The binder covered a patch of β-sheet on the ribosomal subunit interface protein from Bacteria candidate phyla, together with a short adjoining loop. On this surface, a phenylalanine and an isoleucine lay among mostly charged and polar side chains.

Target sequence: MKVTIKATNLDLTPEVKGAIEEKIATLDKFVSHINAPVEAFVEVAVETRHRKKGKIYYAEANIKVPGEIIRSEAREENIYKAINTVKDELQALLKKYKENQRA

Starting minibinder, 93 residues: GRERRRAAERLVRQFRRILREAAGFGGRPLPARLRREIRRLQDDIRAYLRRFPGPNPDSEVLFAQWAFLFGLRHGEVRAESFDLAAMDRKLAQ

Backbone model:
Amino acid sequence: MKVTIKATNLDLTPEVKGAIEEKIATLDKFVSHINAPVEAFVEVAVETRHRKKGKIYYAEANIKVPGEIIRSEAREENIYKAINTVKDELQALLKKYKENQRA
Amino acid sequence: GRERRRAAERLVRQFRRILREAAGFGGRPLPARLRREIRRLQDDIRAYLRRFPGPNPDSEVLFAQWAFLFGLRHGEVRAESFDLAAMDRKLAQ
């Protein structure tokens, strides 16, 4: 699927960008049956509140499928963990979407 | 139905207002207030799609708006680049 990645308050280094692309690419097999364009919109950020005590990393992904925008988000102490949590939830949601497509 | 169309029309009016306001900045960064308004509209569009599931022409327009707003909020596109004429044709059925 086509993937668009944006970052807020965080440098989208090639390492981070590559890790995001790799994780989202694992979802391709769960949308291969969809006979329409499938797009993913990924946003990553360091929490905008600079209130102390470490960084909180936000990840959000929205997947356009026919008739719906499927969304998952996570906040973790590590950007890679946040992306992985989002990917796992999206996988479950895509499987559910596939099961519900007859209505 | 009539309720679905009215909800879509309200979201389209908000989209036009946001584009007009964003165009006033040219290529300059949008202020935080406007970026928050754009995010709220994106959330309202997603809520619309959940409330009125299934394909229809209004939903296709609203999804295109959602995607454009994503780029607009991040400074990747300019408000002037949105094809309003194509949108109007699609809304006409």
């Amino acid at each position: 699927m086509k993937v668009t990645i944006k970052a807020t308050n965080l440098d989208l280094t090639p390492e981070v960008k590559g890790a995001i692309e790799e994780k989202i690419a694992t979802l391709d097999k769960f949308v291969s049956h969809i006979n329409a364009p499938v797009e993913a919109f990924v946003e990553v950020a360091v929490e905008t509140r600079h209130r102390k005590k470490g960084k909180i990393y936000y990840a959000e992904a929205n997947i356009k499928v026919p008739g719906e925008i499927i969304r998952s988000e996570a906040r973790e102490e590590n950007i890679y963990k946040a992306i992985n949590t989002v990917k796992d939830e999206l996988q479950a949601l895509l499987k559910k979407y596939k099961e519900n497509q007859r209505a | 139905g009539r309720e679905r169309r009215r909800a879509a029309e309200r979201l389209v009016r908000q989209f036009r207002r946001i584009l007009r306001e964003a165009a006033g900045f040219g290529g300059r960064p949008l202020p935080a207030r406007l970026r928050r308004e754009i995010r709220r509209l994106q959330d309202d569009i997603r809520a619309y799609l959940r409330r009125f599931p299934g394909p229809n022409p209004d939903s296709e327009v609203l999804f295109a708006q959602w995607a454009f707003l994503f780029g607009l909020r991040h400074g990747e596109v300019r408000a002037e680049s949105f094809d309003l004429a194509a949108m109007d044709r699609k809304l006409a059925q």

All structures and outcomes described here were predicted by a model, and none was measured. The binder met the target mainly through its second and third helices. Each variant was made from and compared with the best design so far, called the template. Residues belong to the binder unless assigned to the target.

After the replacement of Pro55 with Val, the predicted affinity for the target was higher. The proline, in a binder loop, had made no lasting contact, and the valine only grazed target Gly67, while Asp43 lost its salt bridge to target Arg71. These contacts did not explain the gain, although removing proline may have relaxed the loop backbone. This variant became the template.

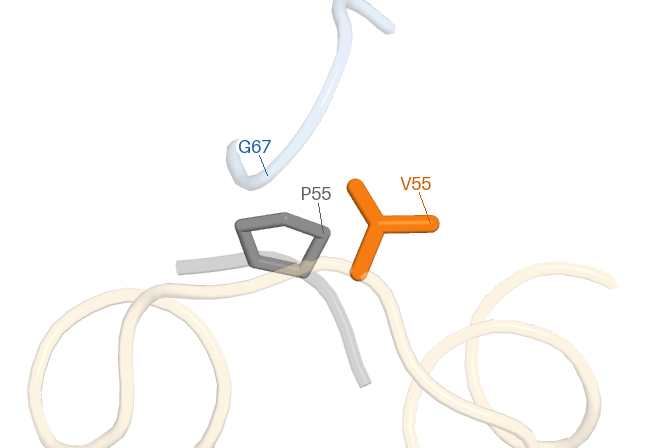
Pro55 to Val beside target Gly67, with the old side chain in gray, the new one in orange and the target in blue. Only one of the repeated predictions is pictured each time, with dashes for its possible hydrogen bonds; the text goes by what most predictions agree on, which may be fewer bonds.

Arg46 to Leu, in helix 2, was computed to be unfavorable for binding. Both side chains lay against target Ile69 and Arg71. The Asp43 salt bridge returned, but Phe63 lost contact with target Gly67 and Glu68. Leucine may have lacked the reach to fill this site as well, and Arg46 was retained.

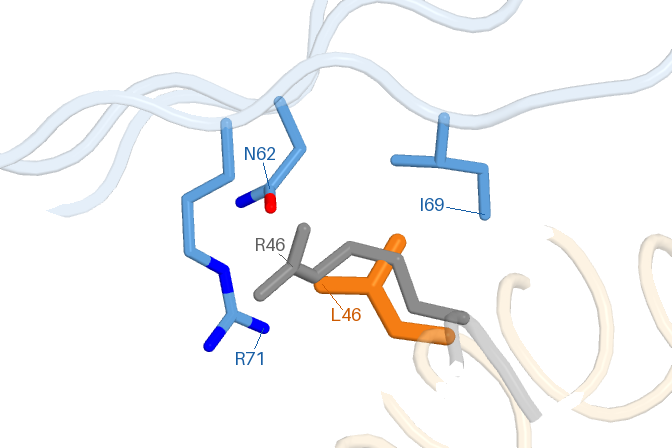
Arg46 to Leu, with target Asn62, Ile69 and Arg71.

Phe63 to Leu, in helix 3, was expected to leave the binder holding the target more tightly. Leucine kept the ring's contacts with target Lys64, Gly67 and Ile69 but gave up target Glu68. Around it, Ala67 reached target Lys64, Leu49 shifted from target Ile69 to Glu68, and Asp43 again paired with target Arg71. The smaller side chain probably let neighboring residues settle closer. Leu63 joined Val55 in the template.

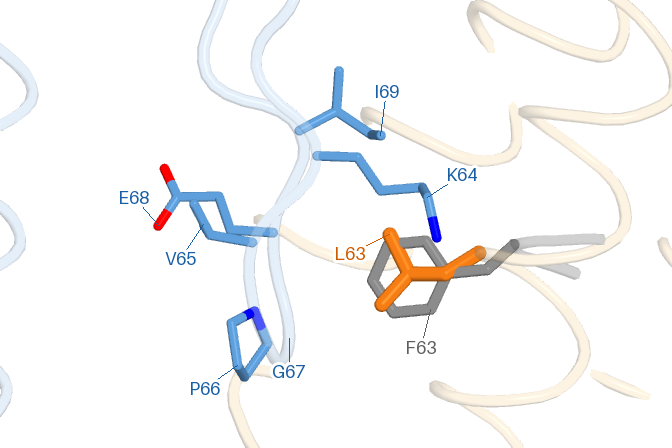
Phe63 to Leu, with the target segment from Lys64 to Ile69.

The Glu76 to Trp change was neutral for predicted binding. In the loop after helix 3, glutamate had formed a salt bridge with target Lys6, whereas tryptophan rested on target Thr4 and Lys6. The added packing may have been offset by the loss of that bridge and of some nearby packing by Phe70 and His74. The template kept Glu76.

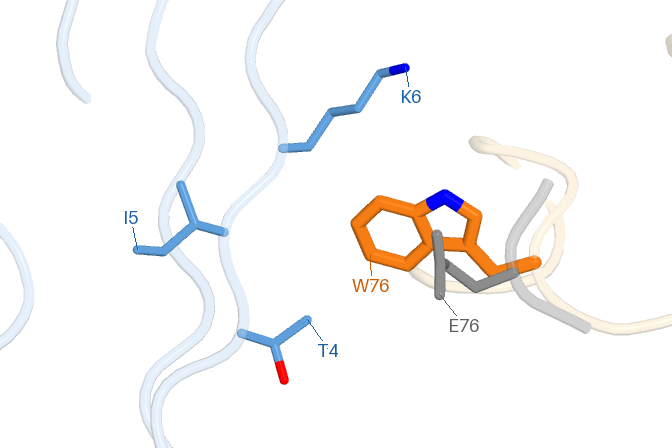
Glu76 to Trp, with target Thr4, Ile5 and Lys6.

In silico, the affinity of the Leu63 to Tyr variant declined sharply relative to the template. Tyrosine preserved leucine's packing and added hydrogen bonds, including those to the backbone of target Val65, Gly67 and Glu68. However, Ala67 lost target Lys64, and Leu49 moved back from target Glu68 to Ile69. The new bonds apparently did not repay the cost of accommodating a ring and stripping water from its hydroxyl.

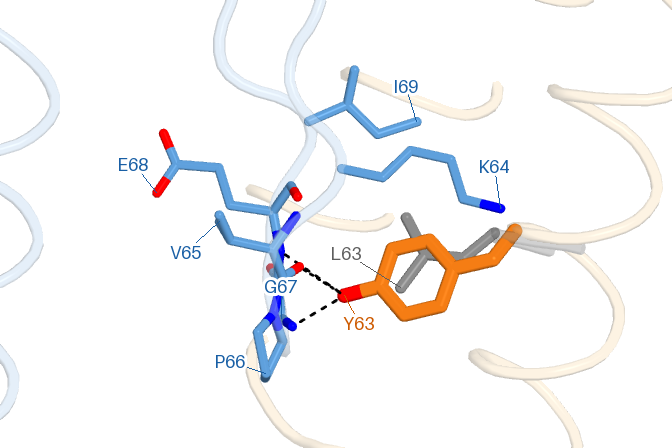
Leu63 to Tyr, with target residues Lys64 through Ile69.

The model estimated that Leu63 to Trp diminished binding. The indole touched target Lys64 and Ile69 as leucine had, but exchanged target Gly67 for Val65 and Pro66. Ala67 and Leu49 changed partners just as they had with tyrosine. Every aromatic residue tried here ranked below leucine, suggesting that bulk disturbed the neighboring contacts, and Leu63 stayed.

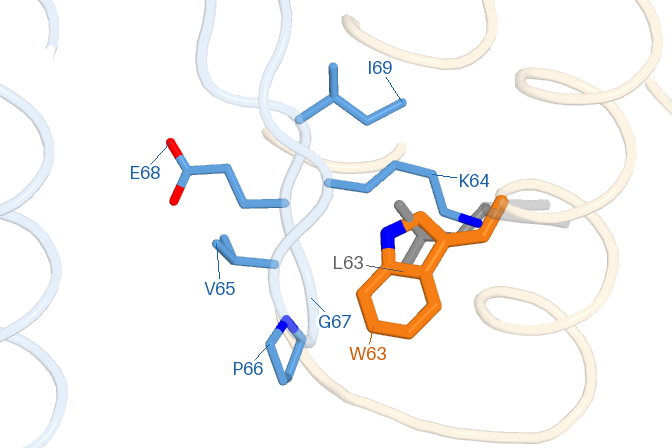
Leu63 to Trp, with target Lys64, Val65, Pro66, Gly67, Glu68 and Ile69.

After Glu76 was changed to Lys, the modelled affinity was about the same. Lysine still touched target Lys6, but the salt bridge gave way to a close pair of positive charges. Tolerance of this reversal implied that the bridge contributed little, perhaps because water screened it. The replacement was not carried forward.

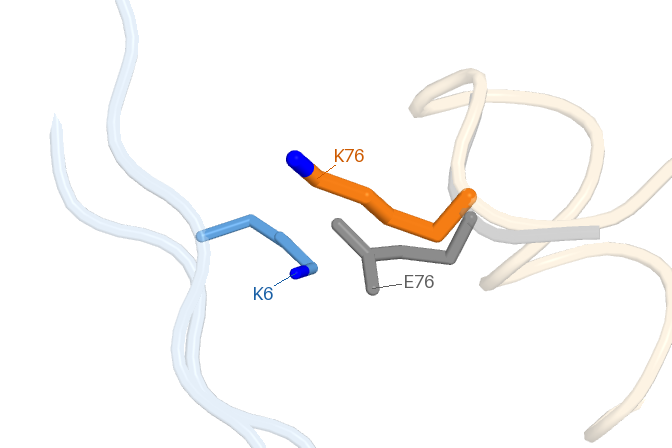
Glu76 to Lys, next to target Lys6.

For Phe70 to Trp, in helix 3, the computed effect on binding was neutral. Tryptophan covered target Thr4, Lys6, Phe41 and Glu43, as phenylalanine had, and added a hydrogen bond to that glutamate, while Ala67 lost contact with target Phe41. Gain and loss may have cancelled, and Phe70 remained.

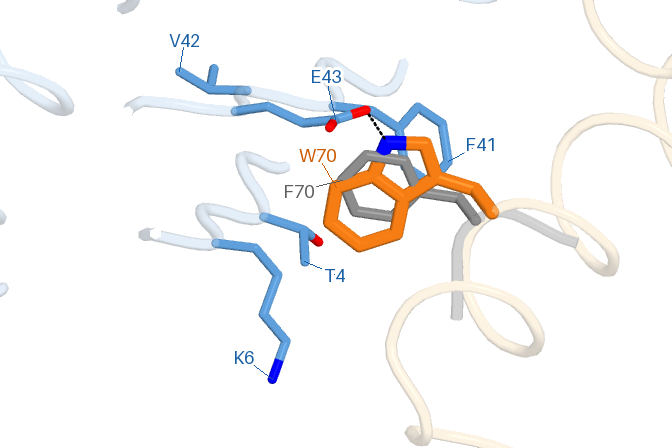
Phe70 to Trp, with target Thr4, Lys6, Phe41 and Glu43.

Arg73 to Lys was predicted to leave the binder attached about as tightly. Either residue formed a salt bridge from helix 3 to target Glu43, so the particular shape of arginine's charged group seemed unnecessary. The template was unchanged.

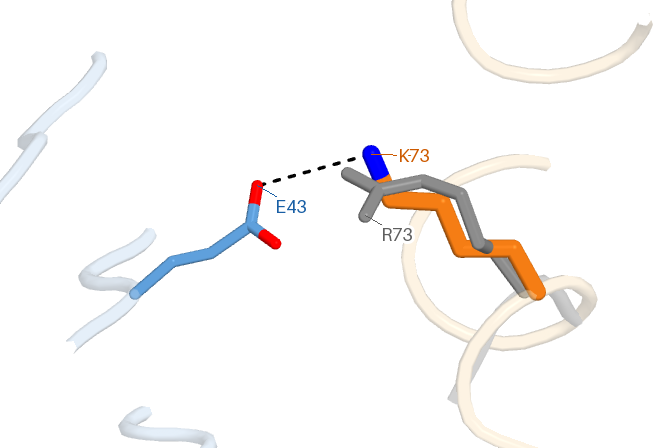
Arg73 to Lys, opposite target Glu43.

The Ala67 to Val change made little difference to modelled binding. Like alanine, valine sat against target Phe41 and Lys64. This helix 3 site evidently had room for a small branched side chain, but valine reached no new partner and was not adopted.

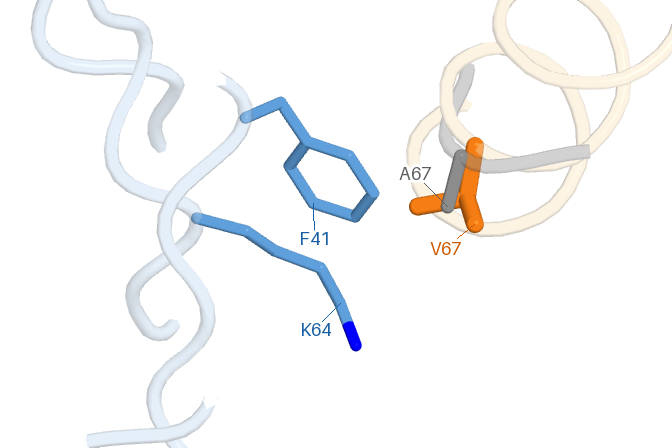
Ala67 to Val, with target Phe41 and Lys64.

The computed affinity of the His74 to Phe variant was on par with the template. Phenylalanine maintained the packing of helix 3 against target Lys6 and Glu43 without histidine's hydrogen bond to the latter. That bond therefore appeared dispensable when another ring filled the space. His74 was kept.

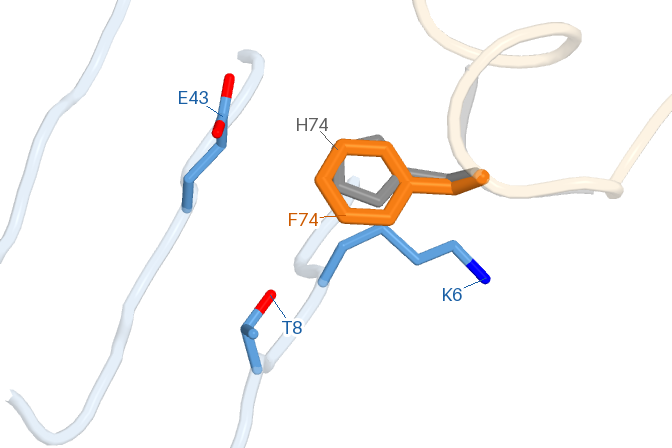
His74 to Phe, with target Lys6, Thr8 and Glu43.

By the model's estimate, Phe70 to Ile weakened binding. Isoleucine retained target Lys6 and Phe41 but no longer reached target Thr4 or Glu43, and His74 also stopped packing against that glutamate. Since tryptophan had been tolerated, a broad aromatic face probably spanned these strands better than a branched aliphatic group. The template kept Phe70.

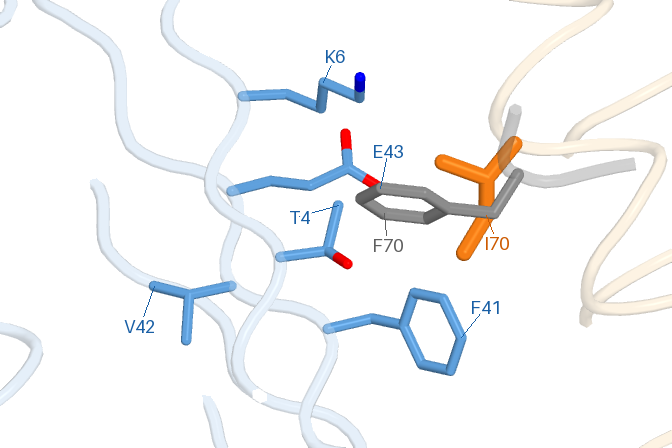
Phe70 to Ile, with target Thr4, Lys6, Phe41 and Glu43.

After the replacement of Trp66 with Lys, the predicted affinity was far lower. Tryptophan had extended from helix 3 across target Phe41, Asn62 and Ile69. The variant could not be placed reliably on the target, so its contacts were unknown. A flexible, charged side chain was presumably a poor cover for this largely hydrophobic patch, and it was not adopted.

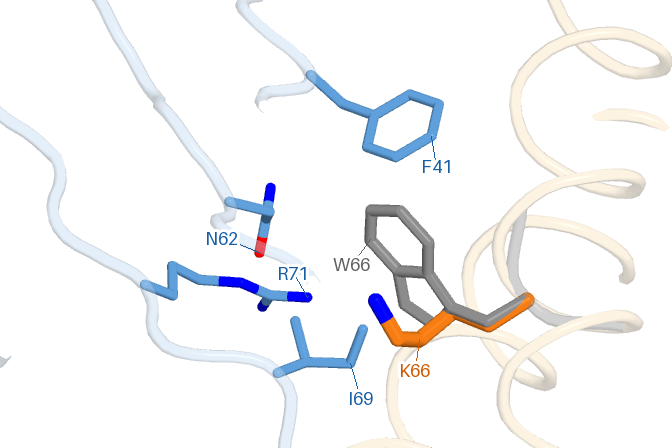
Trp66 to Lys, overlaid on the template's pose, with target Phe41, Asn62, Ile69 and Arg71.

Leu49 to Lys, in helix 2, was modelled as strongly unfavorable for binding. Leucine's packing against target Gly67 and Glu68 gave way to a hydrogen bond to the backbone of that glycine. Arg46 lost its hydrogen bond to the backbone of target Ile69, Val55 left target Pro66, and Leu63 left target Lys64. The charge seemed to unsettle the fit all around the target loop, and Leu49 stayed.

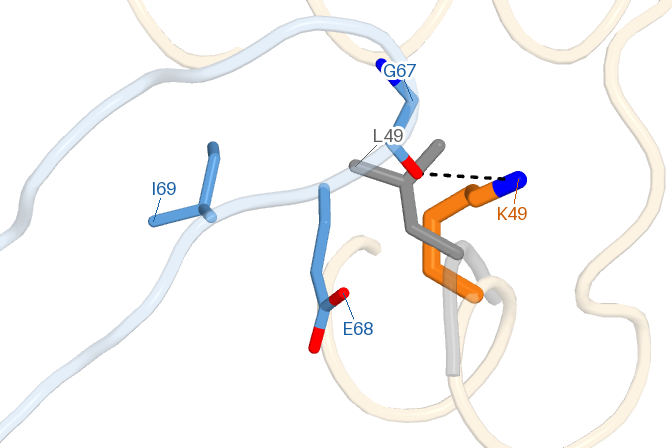
Leu49 to Lys, with target Gly67, Glu68 and Ile69.

Trp66 to Ile was expected to leave the binder holding the target much less tightly. Again, no trustworthy arrangement of the complex emerged for comparison with tryptophan's contacts at target Phe41, Asn62 and Ile69. Hydrophobic character alone thus appeared insufficient, and the site probably needed the area of the indole, which was retained.

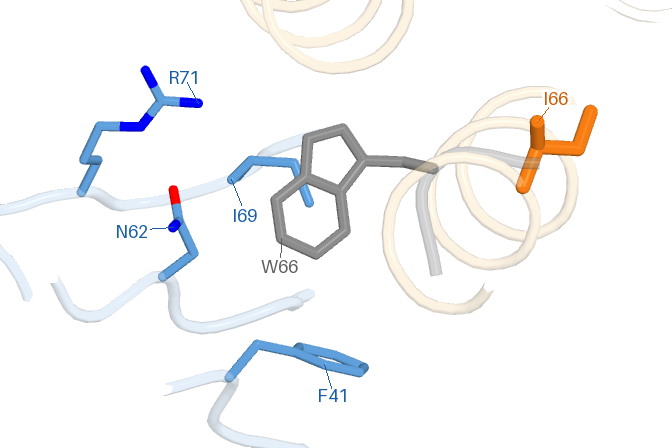
Trp66 to Ile, superimposed on the template's pose, with target Phe41, Asn62, Ile69 and Arg71.

The Arg46 to Tyr change was neutral for computed binding. Tyrosine still leaned on target Ile69 and Arg71, giving up the hydrogen bond to the backbone of the former but removing a like charge near the latter. Taken with the leucine variant, this suggested that reach mattered more here than charge. Arg46 remained in the template.

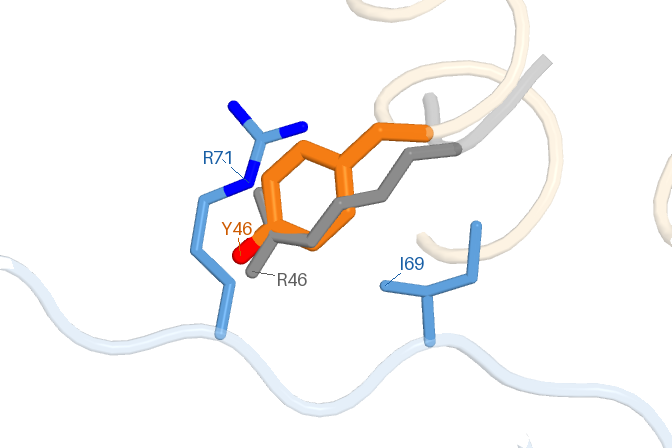
Arg46 to Tyr, with target Ile69 and Arg71.

In silico, the affinity of the Arg50 to Phe variant roughly matched that of the template. Arginine had only brushed target Glu68 from helix 2, whereas phenylalanine made fuller contact. A nonpolar ring probably gained little against an acidic residue, and it was not carried forward.

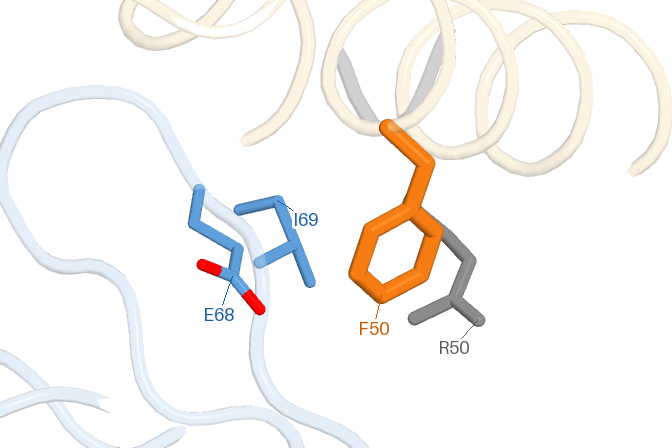
Arg50 to Phe, with target Glu68 and Ile69.

The model estimated that Leu49 to Tyr greatly diminished binding. Tyrosine kept leucine's contacts with target Gly67 and Glu68 and added target Ile69. Yet Arg46 lost its hydrogen bond to the target backbone, Leu63 lost target Gly67, and Ala67 lost target Lys64. Like lysine, the longer, more polar side chain may have pushed its neighbors away from the target.

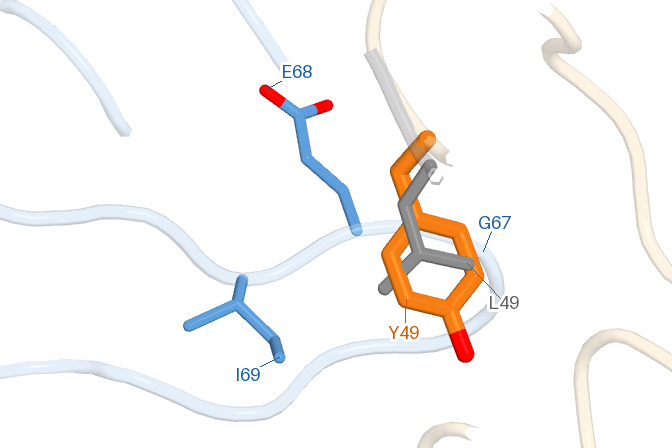
Leu49 to Tyr, with target Gly67, Glu68 and Ile69.

The best design of the series combined Pro55 to Val with Phe63 to Leu. Its predicted binding ranked far above that of the starting design, and its interface was modelled with confidence.

Final sequence: GRERRRAAERLVRQFRRILREAAGFGGRPLPARLRREIRRLQDDIRAYLRRFPGVNPDSEVLLAQWAFLFGLRHGEVRAESFDLAAMDRKLAQ

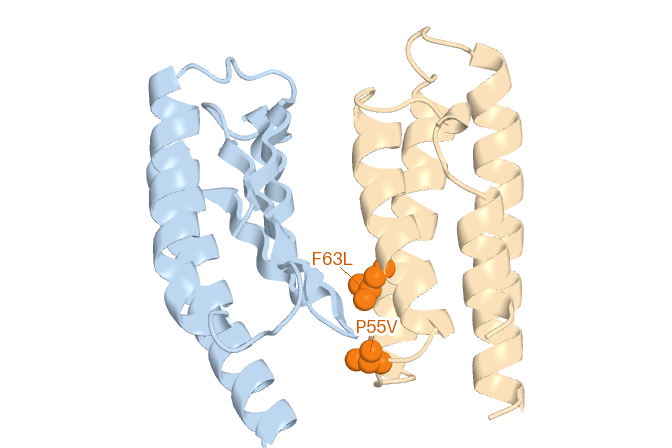
The final complex, with the target in pale blue, the binder in pale orange, and binder Val55 and Leu63 as orange spheres.

Overall, the predictions favored broad aromatic side chains over the target's sheet: tryptophan at binder position 66, across target Phe41 and Ile69, and phenylalanine or tryptophan at 70. Around the target loop they favored compact aliphatic residues, with leucine at 49 and 63 and valine at 55, which rested on target Pro66 in the final complex. Position 46 did best with a long side chain, either arginine or tyrosine. Arg39 paired with target Glu43 and Glu60, and Asp43 with target Arg71, but neither binder residue was varied. Positions 50, 67, 73, 74 and 76 tolerated the replacements tried, without benefit. The predictions argued against lysine or isoleucine at 66, isoleucine at 70, leucine at 46, lysine or tyrosine at 49, and aromatic rings at 63, even where the new side chain added contacts of its own.